Design review of a nanobody against SIRV coat protein

The starting design is a 126-residue nanobody with no well-defined position on its target, SIRV coat protein. All structures and outcomes here come from computation rather than measurement, and real binding may differ.

Target: MQTNVPKFTAVAEQVSAVLSQYGITGPNRAIYQGFGLKVARALNRLGGGPALVNMINGLKAYYISAFNANPTVLDAVTDIITGSPTGYVSGGSGHHHHHH

Starting design: QVQLQESGGGLVQAGGSLTLSCAVSGLSLRNALMGWFRQAPGKEREFVAAIFVKIDFTYYTDSVKGRFTISRDNAKNTVFLQMNSLKPEDTAVYYCAAEDLLSTDDDDYGDDFDYWGQGTQVTVSS

Co-folded model of the target and the binder:
């Protein structure tokens, strides 16, 4: 298990593997690569715990709203970057504060 | 060039309130993740609060939840931190930080937010 923040090259390779599994091609791949970098930065800054969960949930919600990103793919990218399916895999069922 | 300027810091008695402001130039808040961080003497900088402006999604570190509120005024391109029920433990330099969610910086993954202010001192006396 890695406790270190992934290097940029490692993040890009991990995300690319997920995108290939889900058949994501063309310019849509850049959306998920951008998301993966943001998740990796959040992991480095926050380390773990509820603050990290909330940040990742905010990122997922933003990418869905701004780019119409597929939540299942966002979850898979999150899992490979954080190195654990716990807490971050639960399909966005975590709690977060929002109003519209 | 993106600049963040904090203001509103000062000396306040325990139990008091302060509102910090972060004026942003060179970046529209609309597609930003805006955050507040703080650093007490001899300690590492720690996360306080953040807002995903477009979707009005906010979150806080546990020690400030219920006491601090992050908000924004998009017309003034300004983010605020309302701090209530202040404690001596809240004494720190407070930094505003911004991340442009439409931009990726390939050299900066795993690092801090893209842009930082110079900080404003908050001192809470007992």
């Amino acid at each position: 298990m890695q406790t270190n923040v992934p290097k940029f090259t490692a993040v890009a390779e991990q995300v690319s593997a997920v995108l290939s599994q889900y058949g994501i091609t063309g310019p849509n791949r850049a959306i998920y690569q951008g998301f993966g970098l943001k998740v990796a930065r959040a992991l480095n800054r926050l380390g773990g715990g509820p603050a990290l969960v909330n940040m990742i949930n905010g990122l997922k919600a933003y990418y869905i709203s701004a780019f119409n990103a597929n939540p299942t793919v966002l979850d898979a990218v999150t899992d490979i970057i954080t190195g654990s399916p716990t807490g971050y895999v639960s399909g966005g069922s975590g709690h977060h504060h929002h109003h519209h | 060039q993106v600049q963040l300027q904090e203001s509103g810091g000062g000396l306040v008695q325990a139990g008091g309130s302060l509102t910090l402001s972060c004026a942003v130039s060179g970046l529209s808040l609309r597609n930003a993740l805006m955050g507040w961080f703080r650093q007490a003497p001899g300690k590492e900088r720690e996360f306080v609060a953040a807002i995903f402006v477009k979707i009005d999604f906010t979150y806080y570190t546990d020690s400030v939840k219920g006491r601090f509120t992050i908000s924004r005024d998009n017309a003034k391109n300004t983010v605020f931190l309302q701090m209530n029920s202040l404690k001596p433990e809240d004494t720190a330099v407070y930094y505003c930080a911004a991340e442009d969610l439409l931009s990726t910086d390939d050299d900066d993954y795993g690092d801090d937010f893209d842009y930082w202010g110079q900080g404003t001192q908050v001192t809470v006396s007992s």

Numbering runs sequentially along each chain, without an antibody scheme. Every substitution is in the binder.

In round 1, looking at Asp56Gln in CDR2, the predicted binding verdict is neutral. Removing this negative charge leaves the binder without a reliable placement, so there are no contacts to compare. The starting design remains the running best.

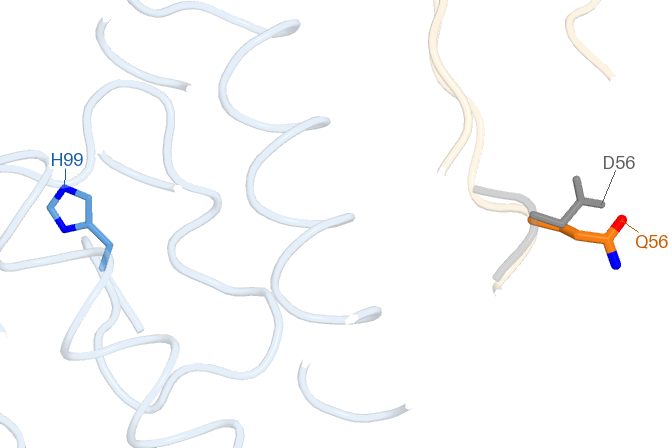
Asp56Gln near target His99, with the old side chain gray, the new one orange and target residues blue. Only one of the repeated predictions is pictured each time, with dashes for its possible hydrogen bonds; the text goes by what most predictions agree on, which may be fewer bonds.

In round 2, the predicted affinity of the CDR3 variant Asp106Tyr comes out far ahead of the running best. The binder now settles against the target's helices, where Tyr106 lies against target Leu37 and Arg41 and hydrogen bonds to Lys38. An aromatic ring can cover leucine and the hydrocarbon stem of arginine as a short carboxylate cannot, which probably anchors the loop. Asp106Tyr is carried forward.

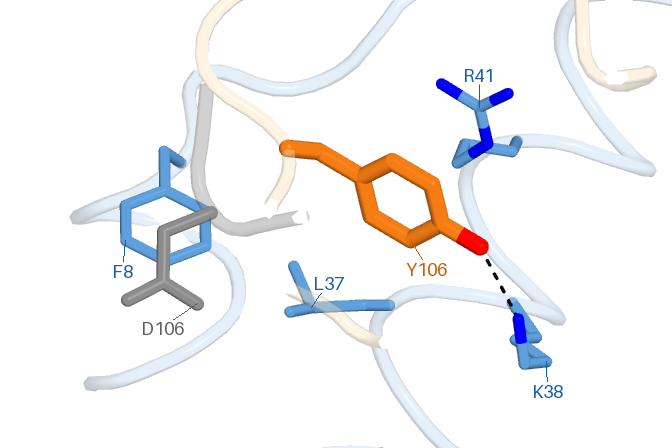
Asp106Tyr with target Phe8, Leu37, Lys38 and Arg41.

In round 3, Asp114Leu in CDR3 is modelled as a strongly affinity-reducing change. Asp114 forms a salt bridge with target Arg41, whereas the leucine variant has no dependable pose. Leucine cannot pair with a positive charge, suggesting that the bridge matters.

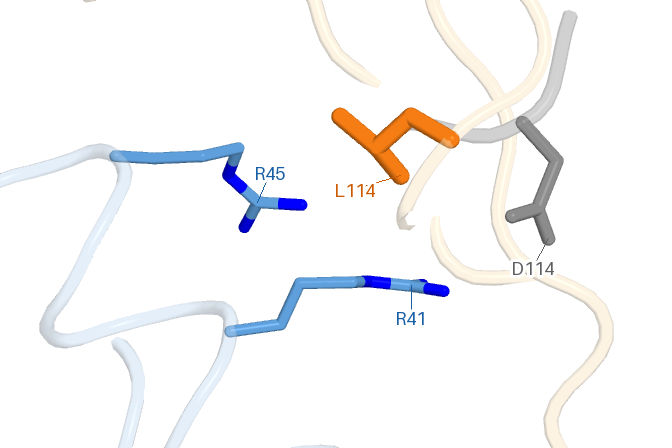
Asp114Leu with target Arg41 and Arg45.

In round 4, Asp100Tyr in CDR3 produces much looser predicted binding than the running best. Asp100 has a backbone hydrogen bond with target Lys38, and with tyrosine the whole placement becomes uncertain. A backbone contact does not explain a side-chain preference, though aspartate may help shape the loop.

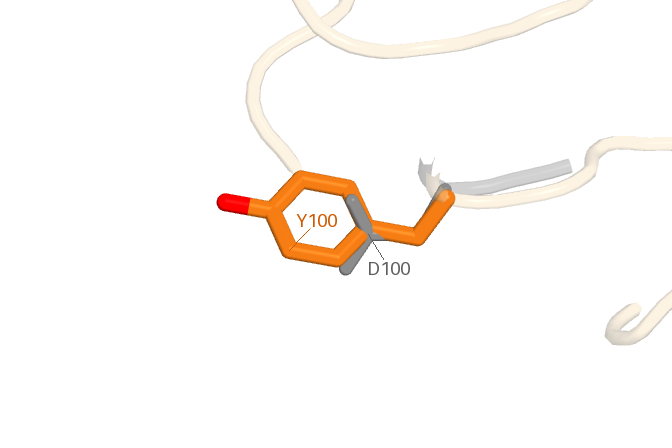
Asp100Tyr, with no target residue near enough to draw.

In round 5, the CDR2 variant Lys54Val is expected to lose much of its affinity. Lys54 rests against target Tyr62, Ser65 and Ala66, but with valine the binder finds no clear seat. The short, branched side chain probably cannot reach across this patch.

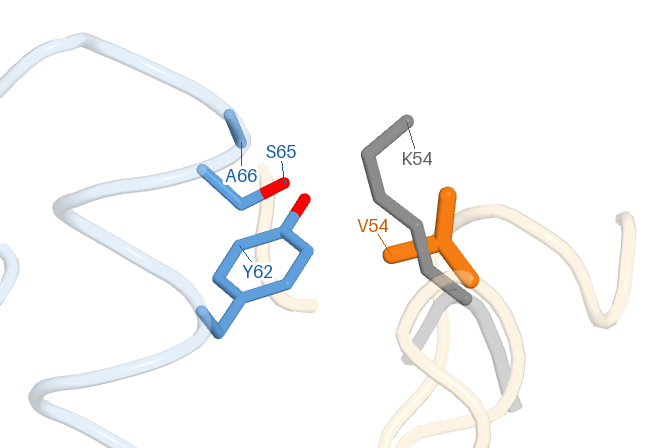
Lys54Val with target Tyr62, Ser65 and Ala66.

In round 6, for Leu101Trp in CDR3, the computed binding verdict is strongly unfavorable. Leu101 fits against target Lys38 and Tyr62, and tryptophan leaves the complex poorly defined. Both side chains are hydrophobic, so the indole's bulk is the likely problem.

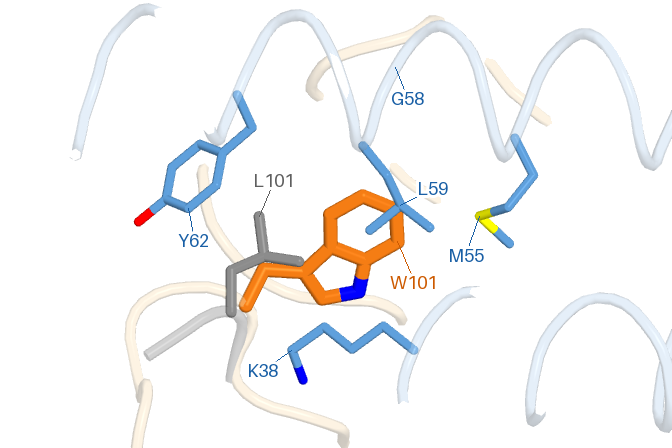
Leu101Trp with target Lys38, Met55, Gly58, Leu59 and Tyr62.

In round 7, the modelled affinity of the CDR3 variant Ser103Tyr comes out behind the running best. Position 103 keeps its backbone hydrogen bond to target Lys38, and binder Thr104 gains contact with target Leu37. However, binder Leu101 loses contact with Lys38, while Tyr106 loses both its hydrogen bond to that lysine and its packing against target Arg41. The larger residue appears to displace its neighbors.

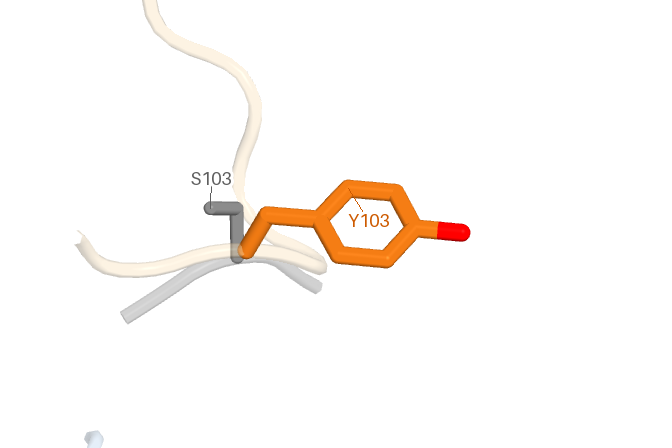
Ser103Tyr, with no target residue within drawing range.

In round 8, Phe57Leu in CDR2 is predicted to reduce affinity sharply. Phe57 lies over target Asn57 and Gly58, and the leucine variant cannot be placed reliably. Glycine leaves the helix surface exposed, which may suit a flat ring better than a branched chain.

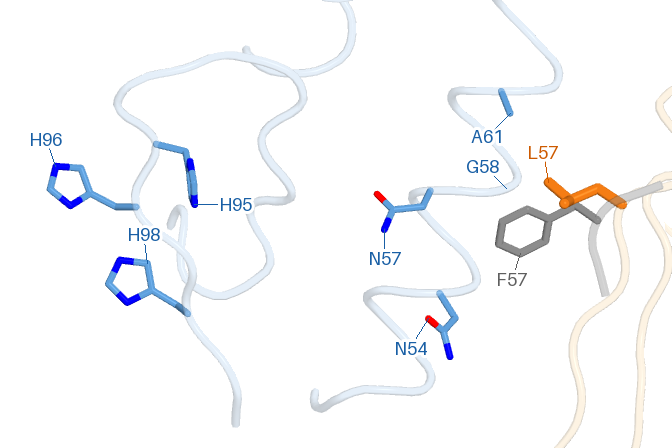
Phe57Leu with nearby target residues including Asn54, Asn57, Gly58 and Ala61.

In round 9, Asp100Val gives far looser computed binding than the running best. The pose with the backbone bond to target Lys38 again gives way to an uncertain one. Since valine and tyrosine both fare badly, loss of aspartate's charge or loop-shaping role is a likelier cause than bulk alone.

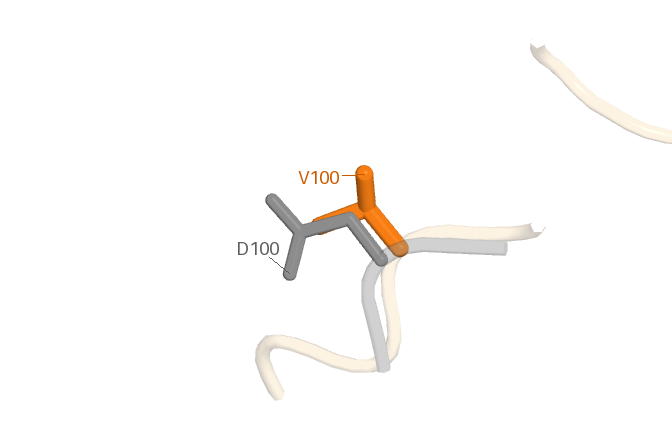
Asp100Val, with no target residue close enough to appear.

In round 10, the Asp114Glu variant is expected to lose affinity. The charge is preserved, yet the salt bridge to target Arg41 dwindles to a glancing contact. Binder Tyr106 gains contact with target Phe8 but loses its hydrogen bond to Lys38, and binder Thr104 parts from target Gly34. Together with the leucine result, this suggests that position 114 needs both the charge and the length of aspartate.

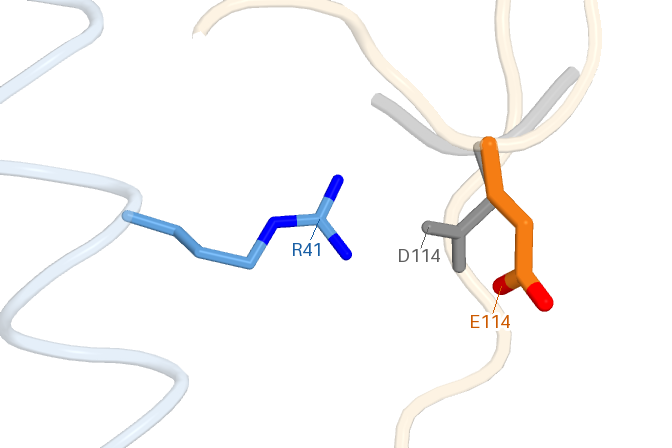
Asp114Glu with target Arg41.

In round 11, looking at Leu33Tyr in CDR1, the predicted binding verdict is heavily unfavorable. Leu33 makes a nonpolar contact with target Met55, while the tyrosine variant has no settled orientation. A longer ring with a polar tip may not fit there.

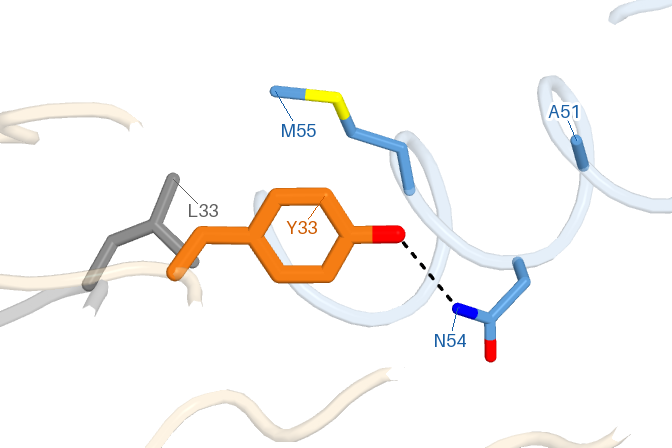
Leu33Tyr with target Ala51, Asn54 and Met55.

In round 12, the computed affinity of Phe57Leu + Gly110Thr falls far behind the running best. Beforehand, Phe57 covers target Asn57 and Gly58, and Gly110 in CDR3 makes a backbone hydrogen bond to target Asn44. Afterward, no convincing pose remains. Phe57Leu is already very damaging alone, so the effect of Gly110Thr cannot be separated.

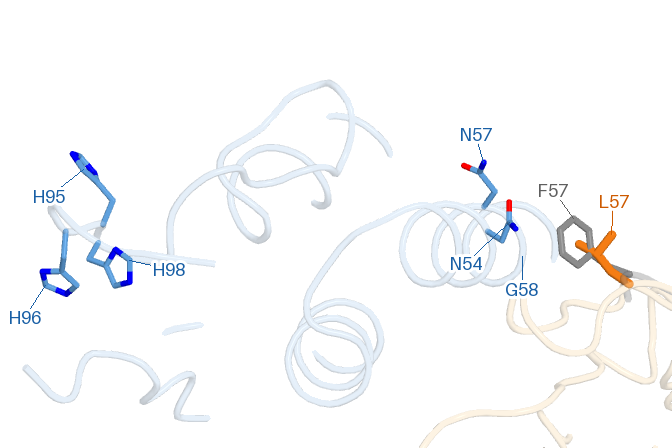
Phe57Leu from the paired substitution, with target residues including Asn54, Asn57 and Gly58.

In round 13, Ile55Ser in CDR2 is modelled as a change that greatly reduces affinity. Ile55 sits against target Ala61 and Tyr62, and with serine the binder's position is unresolved. A small polar group probably gives up necessary hydrophobic contact.

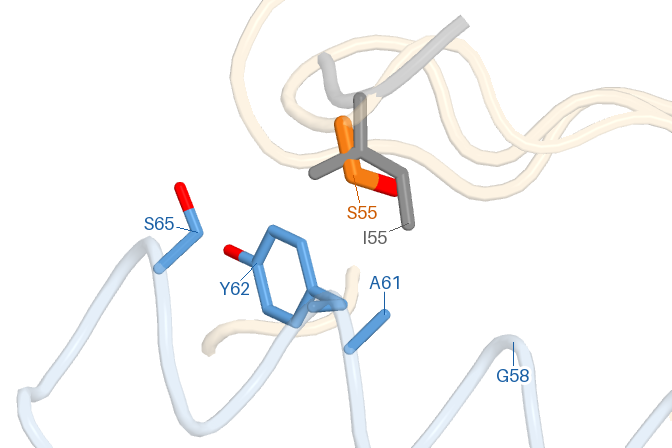
Ile55Ser with target Gly58, Ala61, Tyr62 and Ser65.

In round 14, Lys54Arg produces much tighter predicted binding than the running best. Arginine retains the contacts with target Tyr62, Ser65 and Ala66 and adds a hydrogen bond to Ser65. Elsewhere, binder Tyr106 gains contact with target Phe8. Arginine keeps the reach and charge that valine lacks, and its broad guanidinium group plausibly offers better hydrogen-bond geometry than lysine. Lys54Arg joins Asp106Tyr in the running best.

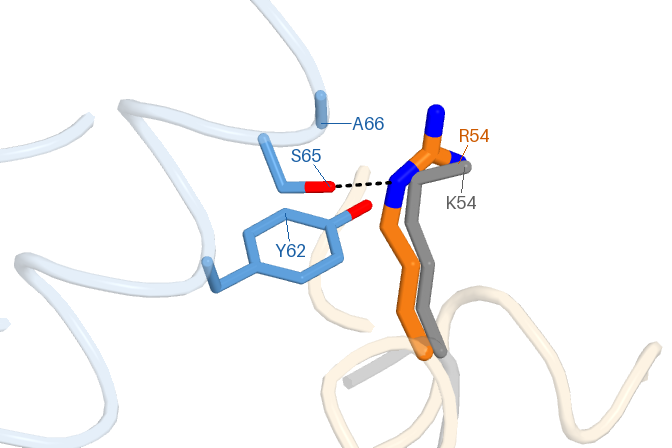
Lys54Arg with target Tyr62, Ser65 and Ala66.

In round 15, the Phe57Tyr + Glu99Asp variant is expected to gain affinity. Tyr57 keeps a ring over target Asn57 and Gly58 and adds packing and a hydrogen bond with Asn54. It also touches target His95, which belongs to the histidine tag rather than the native protein. In CDR3, the shorter Asp99 retains salt bridges to target Arg41 and Arg45 but gives up the one to Lys38.

Backbone hydrogen bonding to that lysine shifts from binder Asp100 to Leu101, while binder Ile55 and Leu102 lose contact with target Tyr62 and Phe67, respectively. The new bond to Asn54 could explain the gain, but neither substitution is tested alone. Both are carried forward.

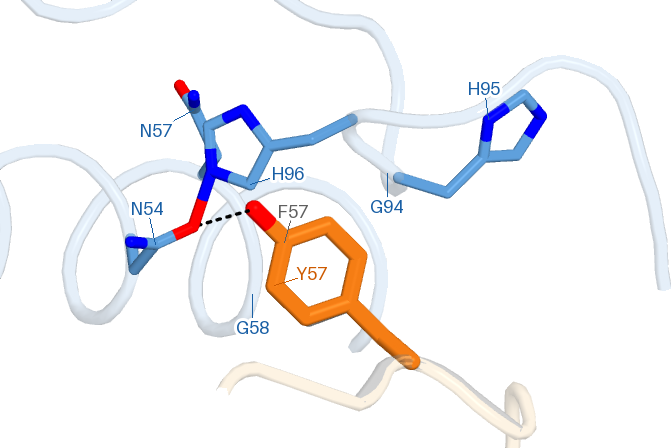
Phe57Tyr, with the old binder overlaid on the new pose and target residues including Asn54, Asn57, Gly58 and His95.

In round 16, for Ile55Val, the predicted binding verdict is favorable. Both side chains touch target Ala61, so the contacts do not explain the gain. Unlike serine, valine remains branched and nonpolar, which may be all this position needs. The substitution is kept.

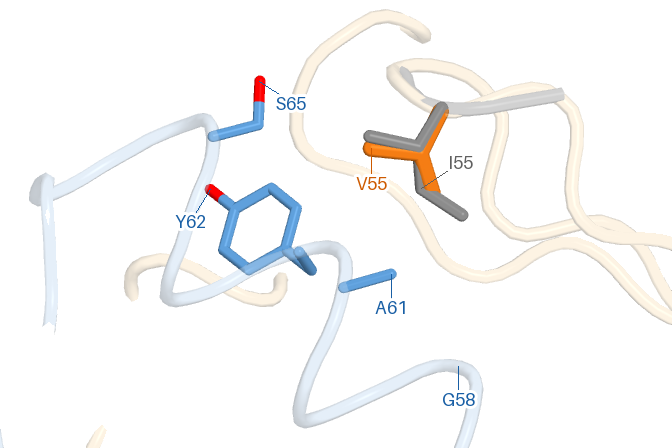
Ile55Val with target Gly58, Ala61, Tyr62 and Ser65.

The best design overall is Lys54Arg + Ile55Val + Phe57Tyr + Glu99Asp + Asp106Tyr. It has a confidently modelled interface and is predicted to bind far better than the starting design.

Final design: QVQLQESGGGLVQAGGSLTLSCAVSGLSLRNALMGWFRQAPGKEREFVAAIFVRVDYTYYTDSVKGRFTISRDNAKNTVFLQMNSLKPEDTAVYYCAADDLLSTDYDDYGDDFDYWGQGTQVTVSS

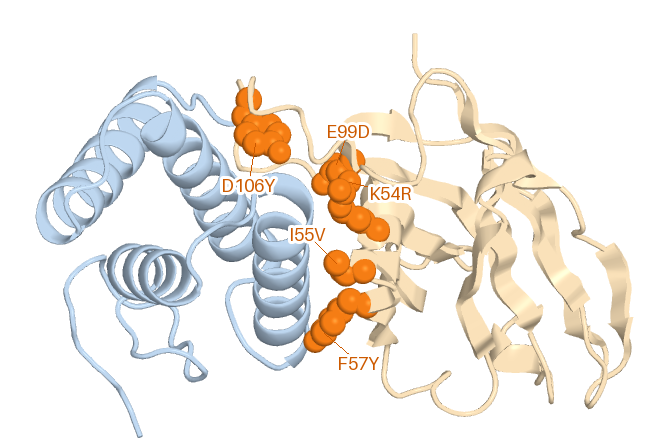
The final complex, with the target pale blue, the binder pale orange and side chains that differ from the start as orange spheres.

The predictions favor a binder that covers two neighboring helical patches. At the basic patch around target Lys38 and Arg41, CDR3 supplies short acids, aromatic rings and backbone hydrogen bonds. Binder Asp99 and Asp114 pair with Arg41, while Leu101 and Ser103 make backbone bonds to Lys38. Binder Tyr106, whose introduction first gives a defined pose, covers target Phe8, Leu37, Lys38 and Arg41, and binder Tyr109 extends the contact to target Lys7 and Asn44.

Along target Asn54 to Phe67, the predictions favor closely fitted hydrophobic groups with hydrogen bonds at the edges. In the binder, that means arginine at 54 reaching target Ser65, a small nonpolar residue at 55 against Ala61, and an aromatic ring at 57 over Gly58. Binder Leu33 and Phe52 meet target Met55, and binder Asn31 and Leu101 meet target Tyr62.

The predictions argue against large aromatics at binder positions 33, 101 and 103, valine at 54, serine at 55 and leucine at 57. They also favor leaving Asp100 and Asp114 in place, since every replacement tried lowers predicted affinity, even the charge-preserving glutamate at 114.